Designing a minibinder against a Knr4/Smi1-like domain-containing protein from Flavobacteriales

Target sequence: MKYLNKIEEILKKWGTKYKGCTSNQINSIEQEIGTKLPLCYKEFLENFGYDMDRKDDYSRGGFVGESIFYDNIYGNHSNKDGLLEQLQEDGKTSLISQVNDNIFVFFSSQGYIFAFFKLDEGENPPVYGYVEGQEKNSFPKLTNSLLEFFELYLEDGKSPFNNLK

Starting binder: MKTLKEKIEELIEIIEESMKNAAEKKPYLDALQRMMDIDSDILRIGGHKLTEEEKKLYKELVELIAKYRKKYKEEKREEKEREQ

Predicted structure:
């Protein structure tokens, strides 16, 4: 992997079991969005993006319990659908108009935190976020790259969500 | 400085009180922000380093926040219907 070797080392250190998406699943995503996925994200899907299993029920061991897997990004009630619904409930009309075909919502936590990247910002794109009820009428940048998002989420002593209010 | 245990216990008490008037927006959003702070603390500690007591309390909090979110959204939906 070009980007995610360290991420796999962390998951192995935790004893997290993980399963990647098939080539057919990834091709189906790319056909639906009409373009290729960023390489860093494609590496995530290929190696980790189908499922993870944690050592215990409520400790964070990888992305267990988060909406970051194939069923959350493809088909009905995707993470993008969840973001649009939450923006509508919050009355964020200007932000709704910004959620277009260039935005890929790869992550949600418990339906109130969302993270996405833009499909035209390179192989390892910046990550933006939204939290239910936020006051800002914009999408804060959470990290300068998707790799940084994964590193901050998985490394002890850090969080990728410090800019959400 | 509050410990993780103290933050979880405090939020549980806040949610139990706030659910008596579950349609109130400010307490609900405050609870979500507090939950996000707790989740960030767990990331900073590392979930494998939590004590059994912290894991039990966190499990209780996760269930309680989900119940509060459901109740808040149901009551907001009912308020909207009454305004029509």
């Amino acid at each position: 992997m070009k980007y995610l070797n360290k991420i796999e080392e962390i998951l192995k250190k935790w004893g997290t079991k993980y399963k990647g998406c098939t080539s057919n699943q990834i091709n189906s995503i790319e056909q639906e969005i009409g373009t290729k996925l960023p390489l860093c994200y494609k590496e995530f899907l290929e190696n980790f993006g189908y499922d993870m299993d944690r050592k215990d029920d409520y400790s964070r061991g990888g992305f267990v319990g988060e909406s970051i897997f194939y069923d959350n990004i493809y088909g009905n009630h995707s993470n993008k659908d969840g973001l649009l619904e939450q923006l509508q409930e919050d009355g964020k009309t200007s932000l709704i108009s910004q959620v277009n075909d260039n935005i890929f919502v790869f992550f949600s936590s418990q339906g109130y935190i969302f993270a996405f990247f833009k499909l035209d910002e390179g192989e390892n794109p910046p990550v933006y976020g939204y939290v239910e009820g936020q006051e800002k009428n914009s999408f804060p940048k959470l990290t300068n790259s998707l790799l940084e998002f994964f590193e901050l989420y998985l490394e002890d002593g850090k969080s990728p969500f410090n800019n959400l209010k | 400085m509050k410990t993780l245990k103290e933050k979880i216990e405090e939020l549980i008490e806040i949610i139990e009180e706030s659910m008596k008037n579950a349609a109130e927006k400010k307490p609900y959003l405050d609870a979500l922000q507090r939950m996000m702070d707790i989740d960030s603390d767990i990331l900073r500690i590392g979930g494998h380093k939590l004590t059994e007591e912290e894991k039990k309390l966190y499990k209780e909090l996760v269930e309680l926040i989900a119940k509060y979110r459901k109740k808040y959204k149901e009551e907001k939906r009912e308020e909207k219907e009454r305004e029509q």

All structures and effects on binding described here were computed rather than measured.

Round 1. Following the edit Ser40 to Pro in binder helix 2, predicted affinity fell sharply relative to the starting design, which remained the template. Serine had only grazed target Ser159, and the proline variant had no reliable pose. Proline lacks a backbone amide hydrogen and may have distorted the helix.

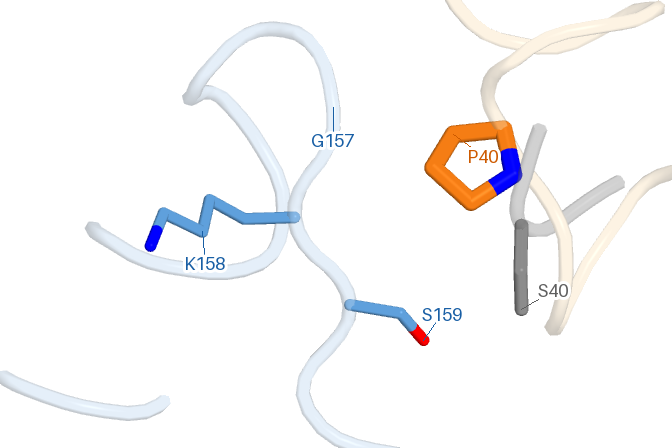
Ser40 to Pro near target Gly157, Lys158 and Ser159, with the old side chain gray, the new one orange and target residues blue. These views use one predicted model apiece and draw its polar contacts as dashes; a bond that most other predictions lack is treated as absent in the text.

Round 2. With Ser40 to Gln, predicted binding improved. The longer side chain hydrogen-bonded to target Ser159 and lay against Phe161, while the backbone of binder Met36 gained a hydrogen bond to target Tyr112. Glutamine apparently spanned a gap that serine could not. This design became the template.

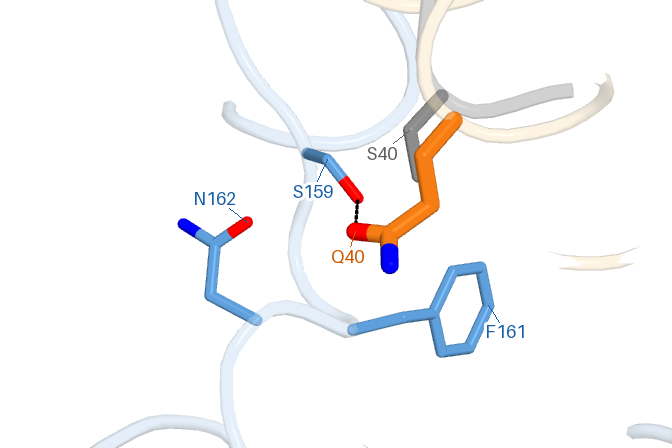
Ser40 to Gln beside target Ser159, Phe161 and Asn162.

Round 3. In this binder, Gly46 to Ala, in the loop after helix 2, reduced predicted binding. Glycine had sat at the fringe of target Asp156. Alanine reached target Trp14, but binder His48 lost that same tryptophan, Lys49 lost its salt bridge to Asp156, and Leu43 left Ser159. The loop may have needed glycine's backbone freedom, and the template stood.

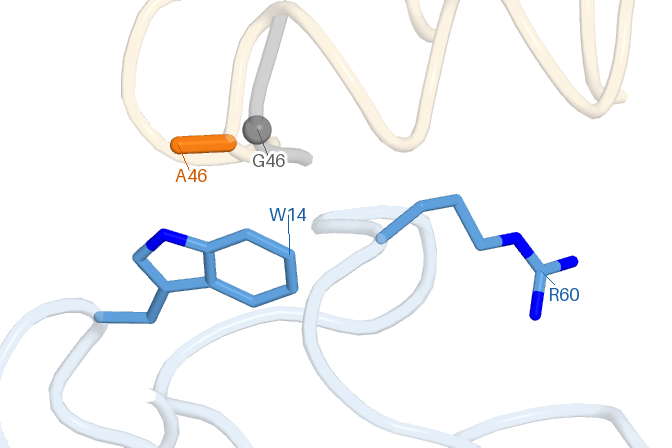
Gly46 to Ala near target Trp14 and Arg60, with the old binder laid onto the new pose.

Round 4. When Leu29 to Phe and Asp39 to Ala were introduced into helix 2, modelled binding was greatly weakened, and both were dropped. Phenylalanine rested on target Gly133 as leucine had, but alanine could not replace aspartate's hydrogen bonds to target Gln110 and Tyr112. The pose shifted, and binder Gln40 lost its bond to Ser159. Losing the polar anchor was a plausible cause, though neither edit was tested alone.

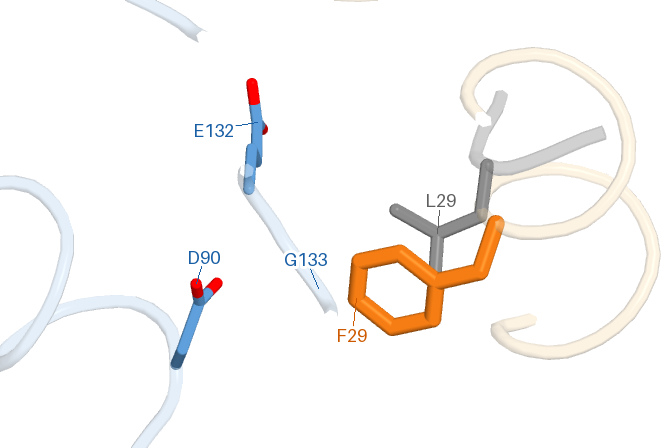
Leu29 to Phe near target Asp90, Glu132 and Gly133.

Round 5. After Asp39 to Val in helix 2 and Lys49 to His in the loop, expected affinity dropped far below that of the template, which was kept. Valine merely brushed target Gln110 and Tyr112, with no way to hydrogen-bond through its side chain. Histidine, shorter than lysine and mostly uncharged, gave up the salt bridge to target Asp156. Either loss could have contributed.

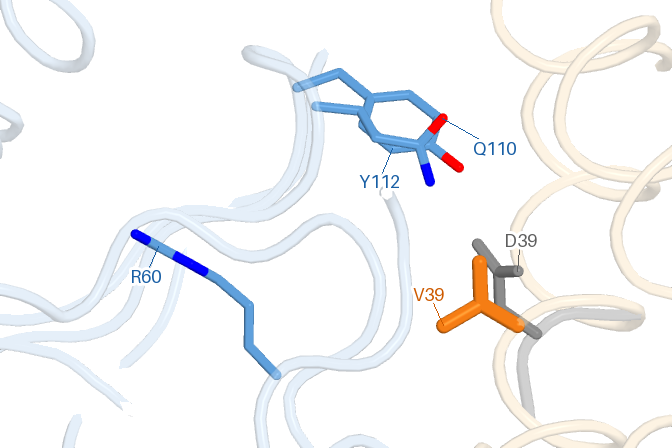
Asp39 to Val near target Arg60, Gln110 and Tyr112.

Round 6. With Gly47 to Asn in the loop and Arg69 to Lys in helix 3, predicted binding suffered, and neither was retained. Asparagine settled against target Arg60, which glycine had hardly reached. Lysine preserved the salt bridge to target Glu132 and the hydrogen bond to the Gly111 backbone, but lost the one to the Gln110 backbone. Arginine's branched tip can serve more partners at once, although the loop edit may have shared the blame.

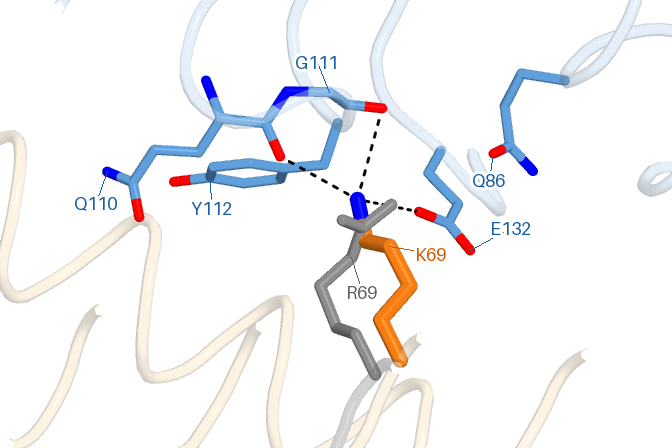
Arg69 to Lys among target Gln86, Gln110, Gly111, Tyr112 and Glu132.

Round 7. Val62 to Ile, in helix 3, did not appreciably alter predicted binding, so the template stayed. Valine had skimmed target Gln110. The larger isoleucine packed against target Tyr58, while binder Lys55 lost its contact with that ring, perhaps an even exchange.

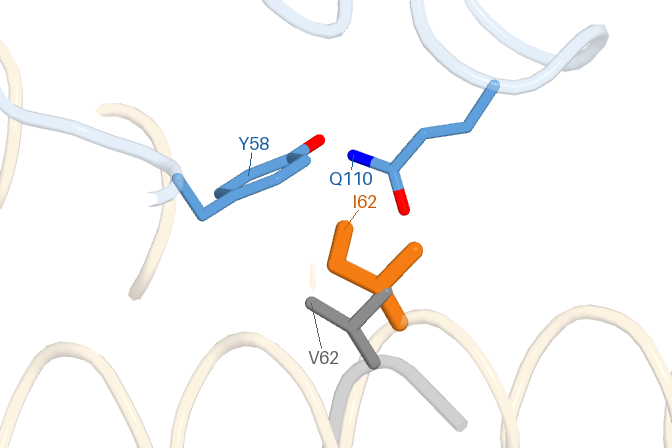
Val62 to Ile near target Tyr58 and Gln110.

Round 8. When Tyr28 to Asn and Ile45 to Asn were made in helix 2, computed binding was severely weakened, and both were discarded. Tyrosine had both leaned on and hydrogen-bonded to target Glu132, whereas isoleucine had only grazed Asp156. Neither asparagine held a steady contact, and the binder adopted a different pose. Tyrosine's reach was probably missed, but asparagine is also a poor helix former at either site.

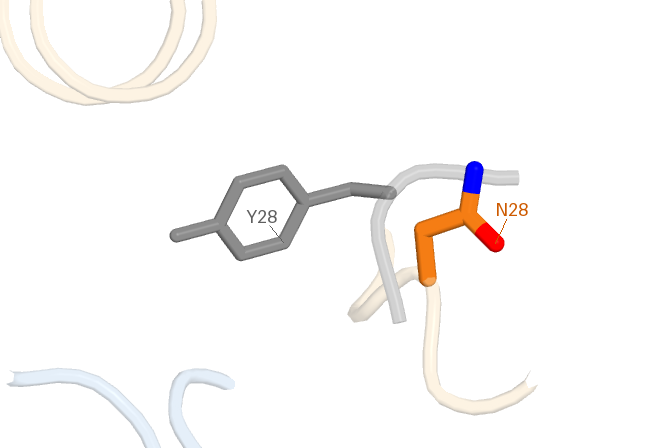
Tyr28 to Asn, with the old binder laid onto the new pose and no target residue close enough to draw.

Round 9. Following Ile42 to Trp in helix 2, predicted affinity decreased, leaving the template unchanged. Isoleucine had lightly touched target Arg60, but tryptophan found no stable partner. Binder Glu52 gained a hydrogen bond to target Tyr58, while Leu43 came away from Ser159. The bulky ring seemed to disturb its surroundings without adding useful packing.

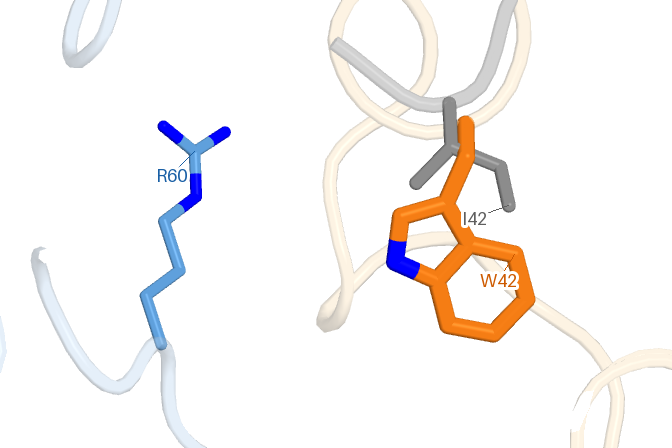
Ile42 to Trp near target Arg60.

Round 10. With Tyr28 to Leu and Asp39 to Met in helix 2, modelled binding suffered badly, and the pair was set aside. Leucine lost the hydrogen bond to target Glu132, and methionine made only glancing contacts where aspartate had bonded to Gln110 and Tyr112. The pose shifted, and binder Met36 and Gln40 left target Leu164 and Phe161, respectively. Nonpolar side chains appeared ill suited to these polar partners, though the two effects could not be separated.

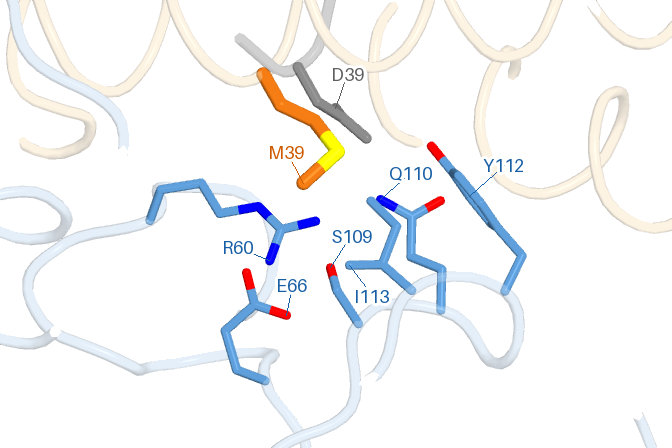
Asp39 to Met among target Arg60, Glu66, Ser109, Gln110, Tyr112 and Ile113.

Round 11. Met36 to Ile, in helix 2, strongly reduced predicted binding and was not kept. Methionine had packed against target Ile113 and Leu164. Isoleucine touched Tyr112, Ile113 and Val131, but lost Leu164 and the backbone hydrogen bond to Tyr112. Binder Asp39 also lost Gln110, and Arg44 came near the like-charged target Lys165. This hydrophobic patch seemingly suited a long, flexible side chain better than a short, branched one.

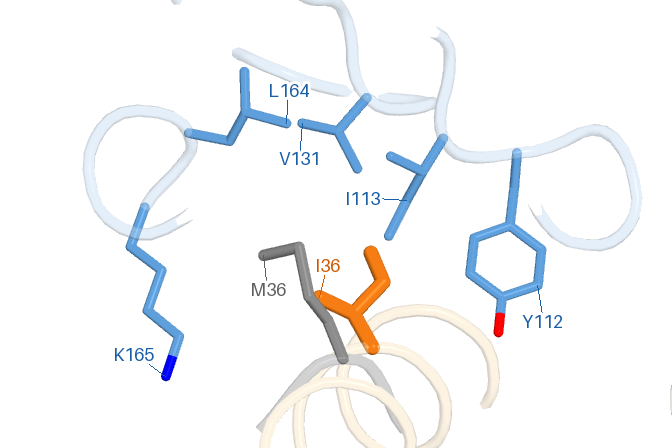
Met36 to Ile near target Tyr112, Ile113, Val131, Leu164 and Lys165.

Round 12. When Lys49 to Phe was introduced into the loop, expected binding was much weakened, and the template held. The salt bridge to target Asp156 vanished, and the ring made no lasting contact. As this edit came alone, it supported the value of a positive charge here, in agreement with round 5.

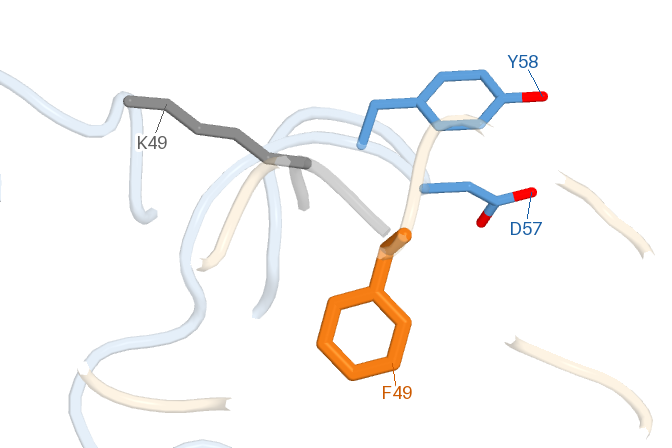
Lys49 to Phe near target Asp57 and Tyr58, with the old binder laid onto the new pose.

Round 13. Following Ile42 to Lys in helix 2, predicted affinity fell steeply, and the edit was dropped. No dependable pose emerged, so contacts could not explain the result. Isoleucine had sat beside target Arg60, which might have repelled a second positive charge.

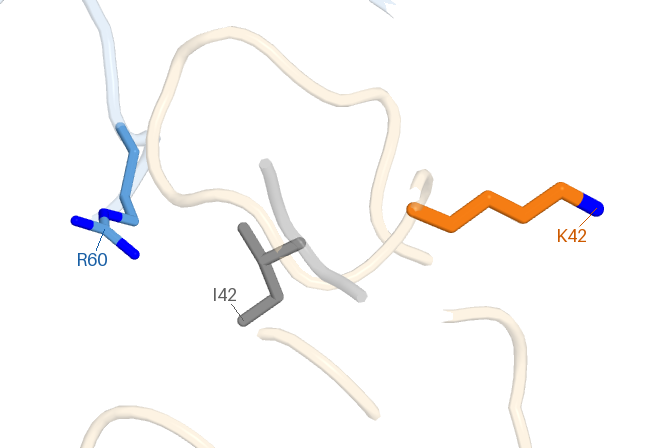
Ile42 to Lys near target Arg60, with the variant laid onto the earlier design's pose.

Round 14. With Arg44 to Lys in helix 2 and Lys73 to Ile in helix 3, computed binding suffered heavily, and neither was adopted. Lys44 retained the packing and backbone hydrogen bond with target Gly157, but lost arginine's bond to Asn162. Ile73 gave up a hydrogen bond to target Gln86 and salt bridges to Glu89 and Glu132. Leaving that acidic patch without its lysine was probably costly, although the edit was not isolated.

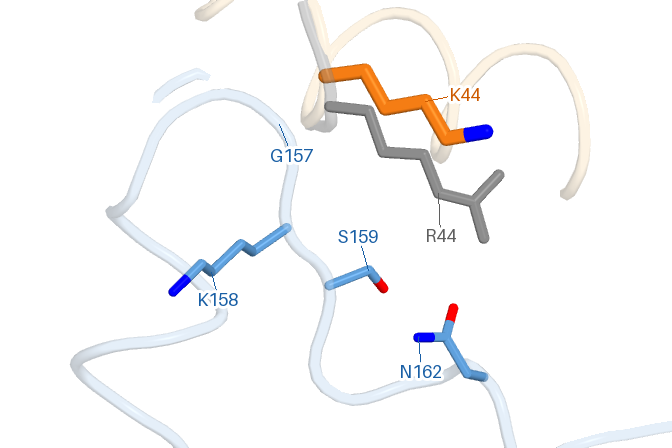
Arg44 to Lys near target Gly157, Lys158, Ser159 and Asn162.

Round 15. Together, Ile42 to Val in helix 2 and Val62 to Ile in helix 3 boosted predicted binding, giving a new template. Val42 still only grazed target Arg60, and Ile62 brushed Ser59 and Gln110. The gains lay elsewhere, as binder Arg44 packed against target Lys158 and Lys49 against Asp156. Since Ile62 alone had been neutral, the smaller residue at 42, alone or through the pairing, may have let the binder seat better.

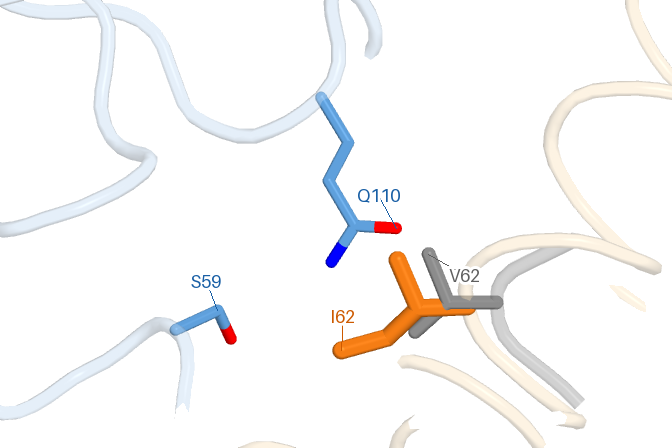
Val62 to Ile near target Ser59 and Gln110.

The best design carried Ser40 to Gln, Ile42 to Val and Val62 to Ile. It had a confidently modelled interface and was predicted to bind far better than the starting binder.

Final binder: MKTLKEKIEELIEIIEESMKNAAEKKPYLDALQRMMDIDQDVLRIGGHKLTEEEKKLYKELIELIAKYRKKYKEEKREEKEREQ

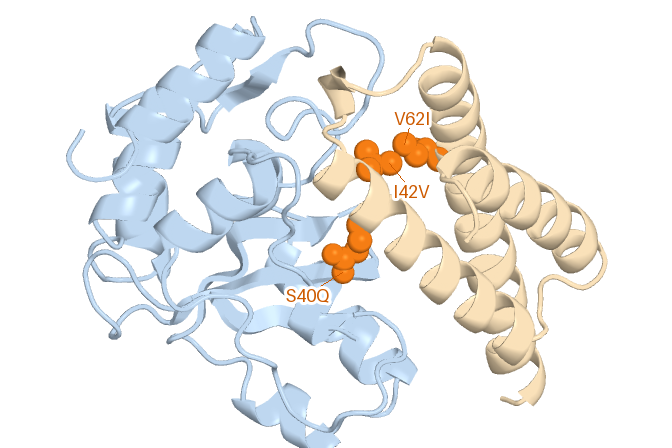
The final complex, with the target pale blue, the binder pale orange and side chains that differ from the start as orange spheres.

Against this target, the predictions favored a hydrophobic center along binder helix 2. Leu32 and Met35 covered target Tyr112, a flexible Met36 reached Ile113 and Leu164, and Leu43 met Tyr153, Ser159 and Phe161. Of these binder positions, only 36 was varied.

Around that center, they favored polar side chains with the reach and charge to match their partners: Gln40 for target Ser159 and Phe161, and Lys49 for Asp156. Evidence from paired edits also supported Asp39 for target Arg60, Gln110 and Tyr112, Arg44 for Asn162, and Tyr28, Arg69 and Lys73 around Glu132, with Lys73 also serving Gln86 and Glu89.

The predictions preferred a small nonpolar residue at binder position 42, at least alongside Ile62, and the original glycine at 46. They disfavored proline at 40, isoleucine at 36, bulk or positive charge at 42, and trading hydrogen bonds or salt bridges for nonpolar side chains.